The surface this binder covers on its target, a bacterial hydrolase, is a patch of helices and neighbouring loops that mixes hydrophobic, polar and charged side chains. The binder is an 85-residue, three-helix miniprotein. All structures and outcomes here are computed predictions, with no experiment behind them.

Target: MRIAIDFDGTIVEHRYPRIGKEIPFAIATLKQLQTERHLLVLWTVREGKLLDEAVDFCRKRGLEFYAVNANHPEEEVRNDMTSPCRKVVADLYIDDLNVGKLPDWGAIYEMIHNRWSYERYLNEIHGFEKQKKISIWKRIFR

Starting binder: GKTKLQLLDEEARRAQKKAEREASEENFERLAELAKETLREFERRVEENGGEASEEDEKIYDRANFYYYVAPDQKKLHAEEEAAQ

The predicted pose of the binder on its target:
Amino acid sequence: MRIAIDFDGTIVEHRYPRIGKEIPFAIATLKQLQTERHLLVLWTVREGKLLDEAVDFCRKRGLEFYAVNANHPEEEVRNDMTSPCRKVVADLYIDDLNVGKLPDWGAIYEMIHNRWSYERYLNEIHGFEKQKKISIWKRIFR
Amino acid sequence: GKTKLQLLDEEARRAQKKAEREASEENFERLAELAKETLREFERRVEENGGEASEEDEKIYDRANFYYYVAPDQKKLHAEEEAAQ
Repeated sequence: MRIAIDFDGTIVEHRYPRIGKEIPFAIATLKQLQTERHLLVLWTVREGKLLDEAVDFCRKRGLEFYAVNANHPEEEVRNDMTSPCRKVVADLYIDDLNVGKLPDWGAIYEMIHNRWSYERYLNEIHGFEKQKKISIWKRIFR
Repeated sequence: GKTKLQLLDEEARRAQKKAEREASEENFERLAELAKETLREFERRVEENGGEASEEDEKIYDRANFYYYVAPDQKKLHAEEEAAQ
């Protein structure tokens, strides 16, 4: 899967223009997803030196992206010479500014690893938290 | 009823959420211990079932194995960040 990932508020606490503390498990999860053959694209409002610092922060922790603010590496070079407002095309977007809430990195891993929708993820954790479900077979045969 | 493996997995997932929300050596250590216990219970179940595991149990194993290796590294990184401040 191709996955576009924001930096501030997603990988690190949002302290823009400074780099906040890493959100625990963020980089470890992203590295694991790469071993599972996902393509990770960094998609951030950071530019220039601020962007270089964010990329360096991740690289020092063993995370290198397939592309940065681009669809692939060759596009990176062209985009660096201009300031295009282009959508990065991905199968999934991990960003704290979505219309919902950014799940914890454990939940993000489970959904991607298991190929679960968010609704299915919620059913897996909430359906078993309420009460012991009565088997539909027990209802039918009673 | 939930199996012991499922209960351990739920506890480990809660511990991961807590360690993410509230980083501390204690919280990372607790996650590592729960992951280790989950892996032990998985192995016990596999032995009971003639070397087989359900797809659901295999997903629990994958999570627990990930936490088992990652939690100690997160503890170390946390300690290094505290020292650098």

Each step makes substitutions in the binder and compares the result with the reference, the best design so far.

Binder residues A19 and L31, on the first and second helices, both rest against target F25. Is A19Y/L31R predicted to bind worse than the reference? Yes, far worse, and no reliable pose emerges. Larger side chains may crowd that ring, though either substitution could be responsible.

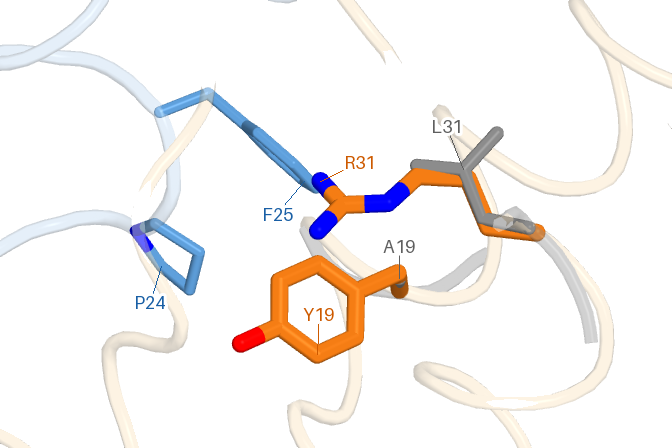
A19Y/L31R laid onto the earlier pose near target P24 and F25, with old side chains gray, new ones orange and target residues blue. Dashes in these pictures mark polar contacts in a single prediction; the text goes by what most predictions agree on, which may be fewer bonds.

On the binder's third helix, Y61 has no steady target contact and L77 only grazes target E22. Does Y61F/L77F retain, exceed or fall short of the reference's predicted binding? It exceeds it, and both substitutions carry forward. F61 still lacks a steady partner, while F77 lies against target I27, A28 and R61. That added packing is a plausible cause, but neither substitution is tested alone.

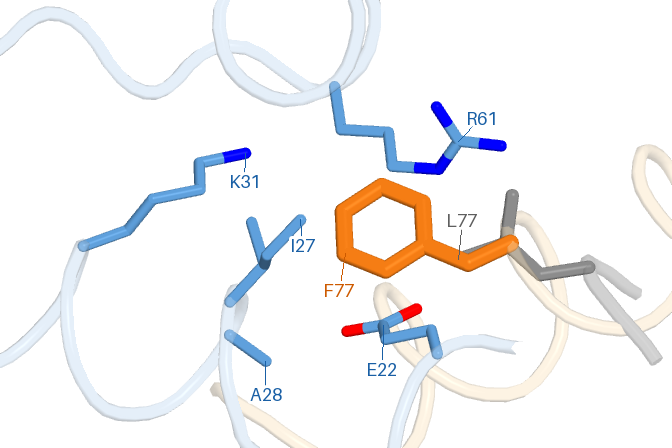
L77F with target E22, I27, A28, K31 and R61.

Is K59I/F66S a predicted improvement? On the same helix, K59 touches target W116 and sits near the like-charged R120, while F66 meets target T29, Q32 and Y109. The answer is no: it is a large step backward, with no trustworthy pose. Losing the aromatic ring may cost more than any relief from charge repulsion provides.

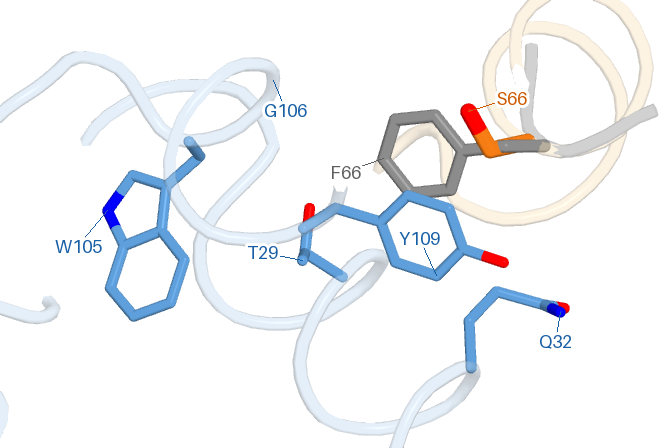
F66S laid onto the earlier pose near target T29, Q32 and Y109.

Binder Q16 and V70 both touch target F25, and V70 also reaches target A28. Would you keep Q16W/V70I or drop it? Either way, predicted binding is about the same, so the reference stays. The pose shifts, but both positions keep their partners and W16 adds target G106. Losses elsewhere, including binder K17's salt bridge to target D104, may offset any gain.

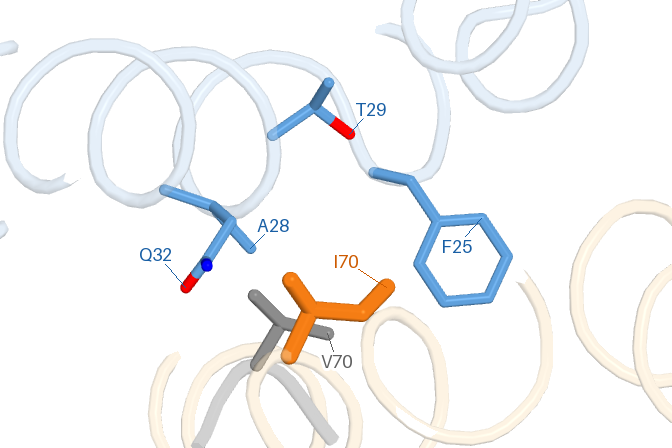
V70I with target F25, A28, T29 and Q32.

Binder E20 lies against target F25 and D104 and hydrogen-bonds to the backbone of target W105, while F66 covers target T29, Q32 and Y109. Is E20R/F66M expected to bind worse? Yes, much worse, and the binder cannot be placed with confidence. Arginine looks like a better neighbour for the acidic D104, but it may sacrifice the backbone bond, and methionine could explain the loss by itself.

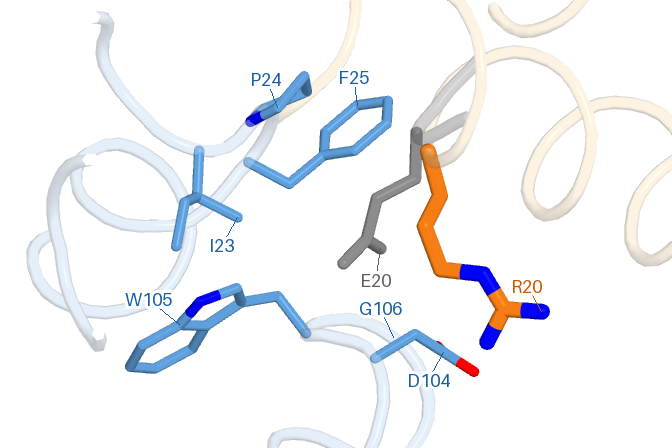
E20R laid onto the earlier pose near target F25, D104 and W105.

A23, in a binder loop, brushes target P24, and Y69 on the third helix leans on target Q32. Does A23L/Y69Q match, beat or trail the reference in predicted binding? It trails. L23 settles against P24 and Q69 still meets Q32, but binder Q16 and Q74 lose their packing with target F25 and P24, respectively. Filling one gap may unsettle its neighbours.

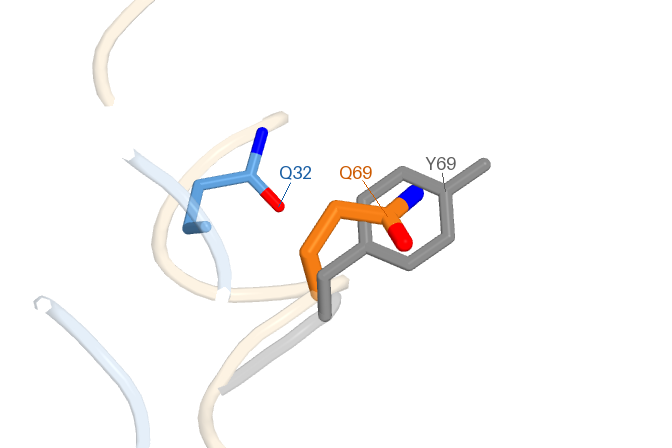
Y69Q beside target Q32.

Is F66M alone, replacing the ring that meets target T29, Q32 and Y109, predicted to be an improvement? No, it is a major setback. Of those partners, methionine keeps only Y109. Being hydrophobic is apparently not enough here: a flat, rigid ring probably spans the two target helices in a way that a slender chain cannot.

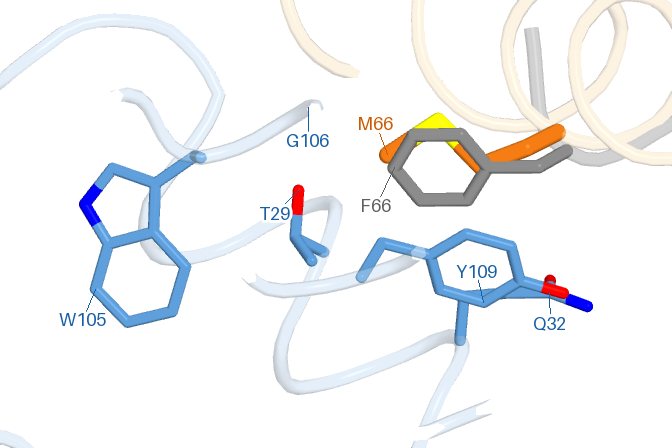
F66M with target T29, Q32 and Y109.

Q16L/F66R alters a first-helix contact with target F25 and the same ring against target T29, Q32 and Y109. Would you keep it or drop it? Drop it, since predicted binding suffers badly and the pose becomes uncertain. Putting a charge in the ring's place is the likelier problem, although leucine's share is unknown.

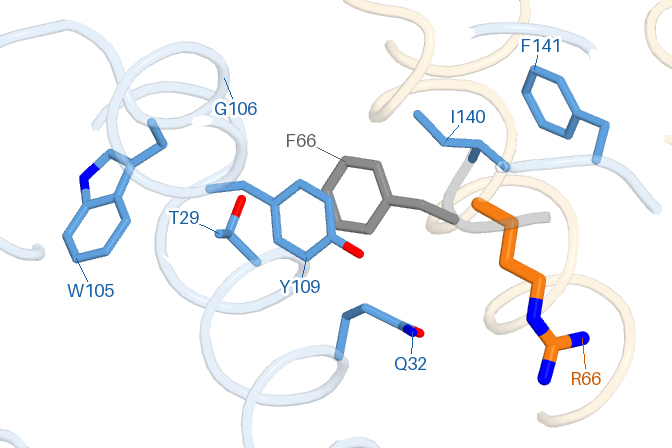
F66R with target T29, Q32, Y109, I140 and F141.

Binder K17 forms a salt bridge with target D104 and a hydrogen bond with target Y121, and L31 touches target F25. Is K17R/L31R a worse predicted binder? Yes, by a wide margin, with no dependable pose. K17R preserves the charge, so suspicion falls on L31R, which brings a charge to a hydrophobic contact and also appeared in the first step. It is not isolated in either case.

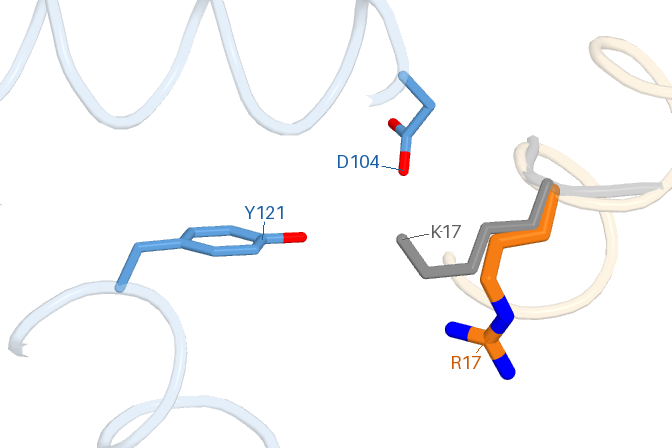
K17R laid onto the earlier pose near target D104 and Y121.

On the third helix, D73 pairs with target K31, while Q74 touches target P24 and F25 and hydrogen-bonds to target E22 and the F25 backbone. Does D73Q/Q74W retain, exceed or fall short of the reference's modelled binding? It falls far short, leaving no convincing pose. Removing a charge while putting a bulky ring into a polar network probably disrupts the fit.

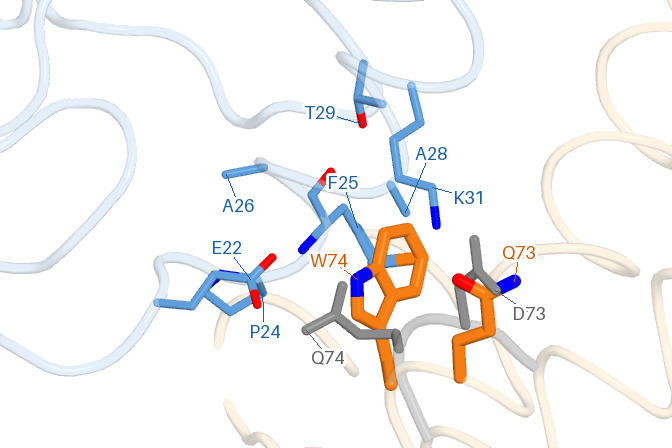
D73Q/Q74W with target E22, P24, F25 and K31.

Is A19S/F66L predicted to improve on the reference, where A19 touches target F25 and F66 meets target T29, Q32 and Y109? No, it is far worse, and its placement is unreliable. Leucine may share methionine's inability to stand in for the ring, though serine also makes a hydrophobic contact more polar.

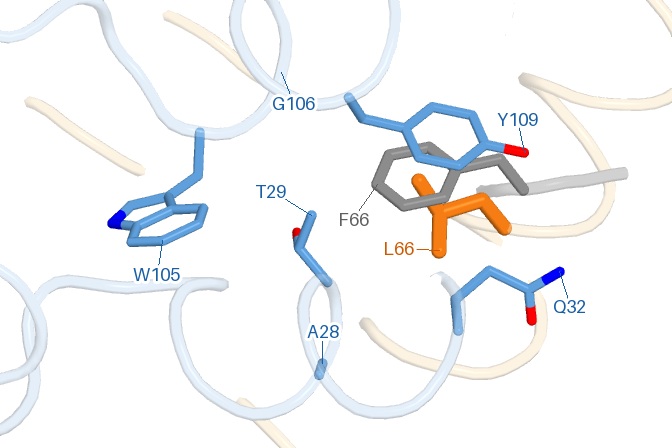
F66L with target A28, T29, Q32 and Y109.

Binder A23 skims target P24, and E81, late in the third helix, touches target K21 and hydrogen-bonds to the backbone of target E22. Would you keep or drop A23K/E81D? Drop it, as predicted binding falls sharply. K23 forms a salt bridge with target E13, and D81 with target R61, but binder A19 leaves target F25, and binder F66 and Y69 leave target Q32. New charge pairs seem a poor trade for that packing.

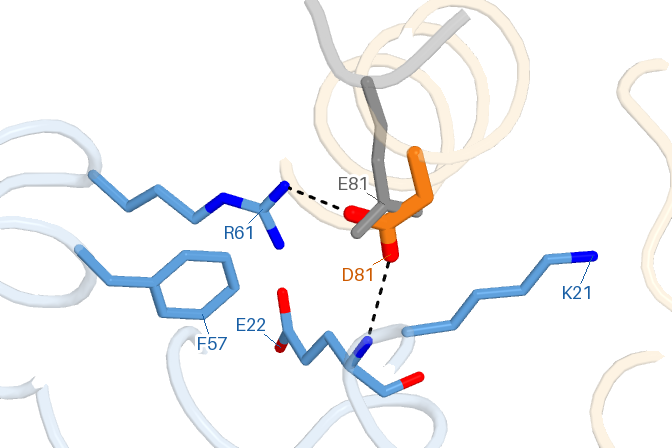
E81D with target K21, E22, F57 and R61.

Q16N shortens a binder side chain that lies against target F25 by one carbon. Is it predicted to bind worse? Yes, far worse. N16 hardly reaches the ring, and binder F66 and Y69 again lose target Q32. The amide is unchanged, so reach probably matters, which fits the earlier tolerance of the larger tryptophan alongside V70I.

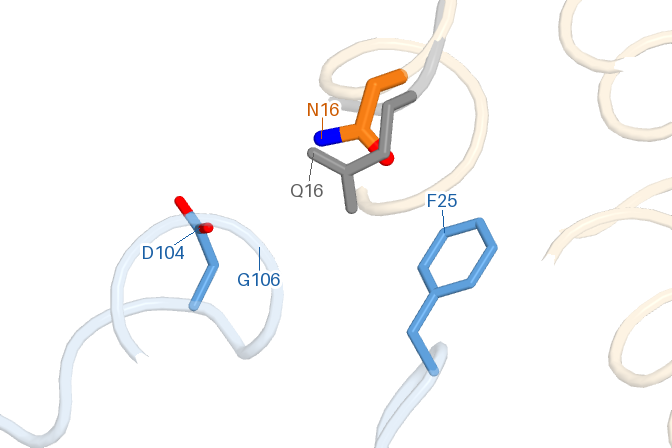
Q16N with target F25, D104 and G106.

D9, on the binder's first helix, makes no consistent contact with the target. Does D9S retain, exceed or fall short of the reference's predicted binding? It exceeds it and becomes the new reference. S9 has no steady contact either, so any explanation is indirect. Binder R13 gains a salt bridge with target E110, Q16 bonds to the backbone of target G106, and K17 nestles against target D104, although some third-helix contacts disappear. Removing an acid one helical turn away may free R13 to face the target.

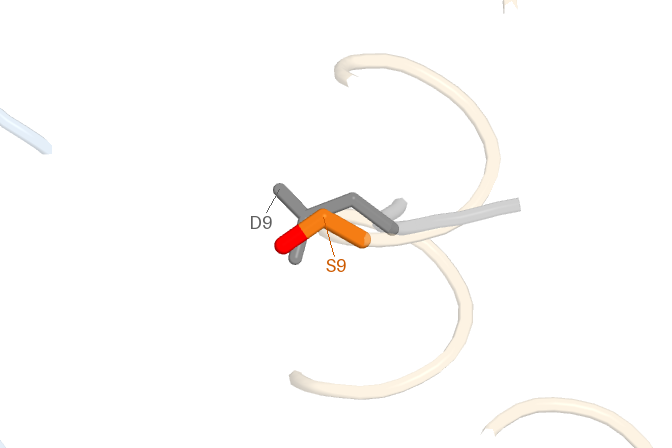
D9S, with no target residue close enough to be drawn.

Binder D62 touches and hydrogen-bonds to target H113, and its backbone bonds to target Y109. Is D62V a predicted improvement? No, it is a step backward. Valine touches both residues but makes neither bond, and binder K17 loses its polar links to target D104 and Y121. This spot seems to prefer a hydrogen-bonding partner to extra hydrophobic surface.

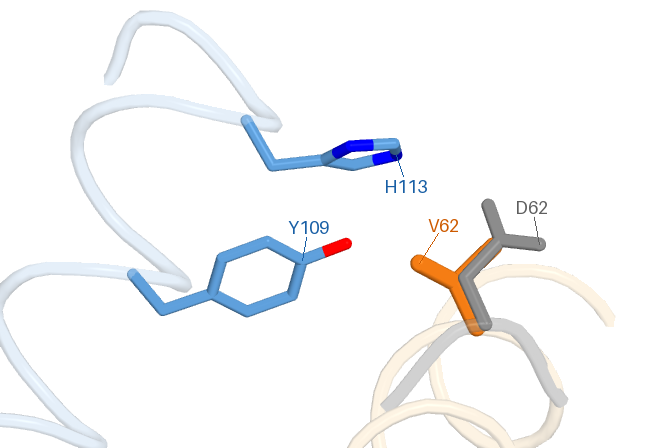
D62V with target Y109 and H113.

Binder R13 now pairs with target E110 and rests on target I125. Would you keep R13P or drop it? Drop it, because predicted binding suffers greatly. P13 holds no steady contact, the pose moves, and binder Q16 loses its packing with target F25 and its bond to target G106. Besides removing the salt bridge, proline probably distorts the first helix.

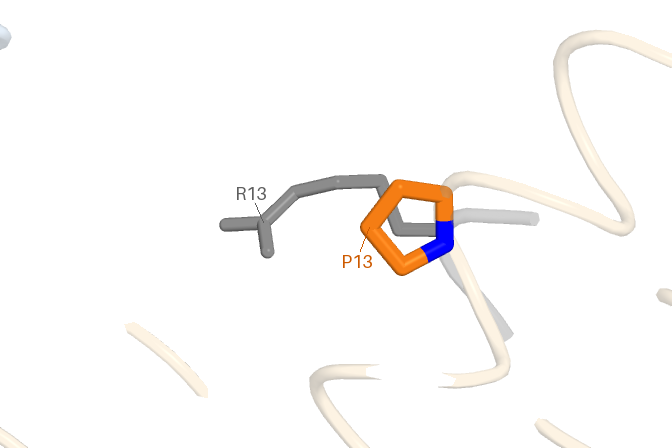
R13P, with the old binder laid onto the new pose and no target residue close enough to be drawn.

Binder A19 touches target F25, and E20 lies against target I23, F25, D104 and W105, bonding to the W105 backbone. Is A19L/E20T worse in predicted binding? Yes, much worse. L19 still meets F25, but T20 keeps only D104. Threonine is probably too short to do glutamate's job, though leucine's bulk may contribute.

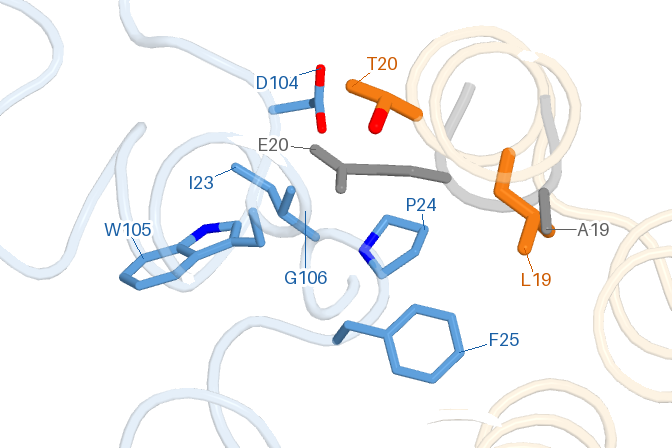
A19L/E20T with target I23, F25, D104 and W105.

V70, on the binder's third helix, sits against target F25 and A28. Does V70Y match, beat or fall short of the reference's predicted binding? It falls far short. Y70 keeps A28 and hydrogen-bonds to target Q32 but loses F25, and binder Q16 loses its bond to target G106. Since isoleucine kept both original partners, the site appears to suit a compact, branched side chain.

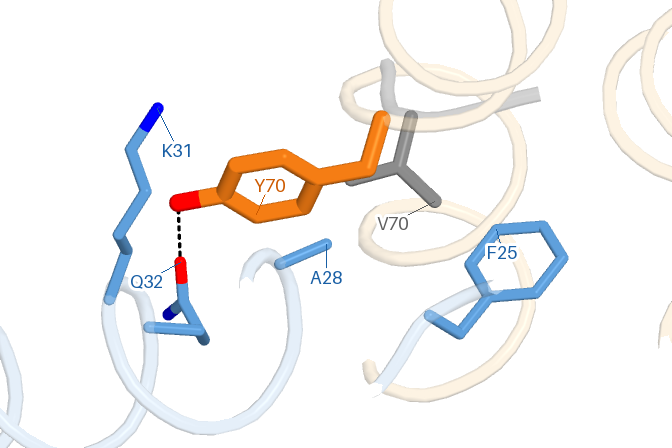
V70Y with target F25, A28, K31 and Q32.

The best design is therefore D9S/Y61F/L77F, which is predicted to bind far better than the start and has a confidently modelled interface.

Final binder: GKTKLQLLSEEARRAQKKAEREASEENFERLAELAKETLREFERRVEENGGEASEEDEKIFDRANFYYYVAPDQKKFHAEEEAAQ

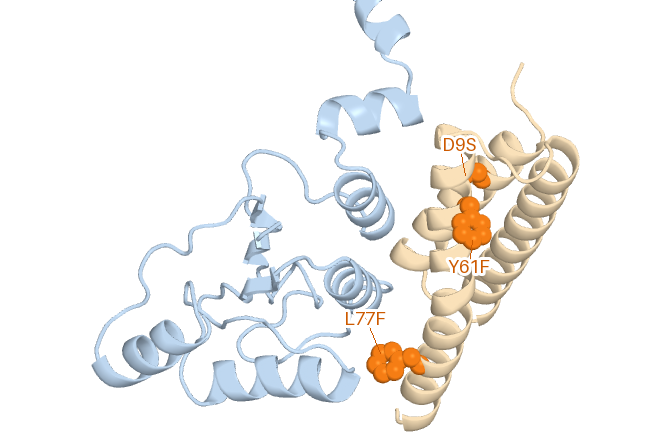
The final complex, with the target pale blue, the binder pale orange and the side chains that differ from the start as orange spheres.

The predictions favor a binder that closely surrounds target F25, here with Q16, A19, E20, F28, L31, V70 and Q74. Binder position 16 appears to need reach, and position 70 a compact hydrophobic side chain. They also favor phenylalanine at binder position 66, against target A28, T29, Q32 and Y109. A small residue at 19, glutamate at 20, leucine at 31 and glutamine at 74 look worth preserving, although that evidence comes from paired substitutions.

Around this core, the favored polar contacts join binder D62 to target H113, R13 and R63 to target E110, and K17 to target D104. Serine is preferred to aspartate at binder position 9, outside the interface. Phenylalanines at binder positions 61 and 77 are favored as a pair, though neither is among the final design's steady contacts. The changes to avoid are replacing the binder's ring at 66, shortening 16, putting tyrosine at 70 or proline in the first helix, and probably adding charge beside target F25 or trading central packing for peripheral salt bridges.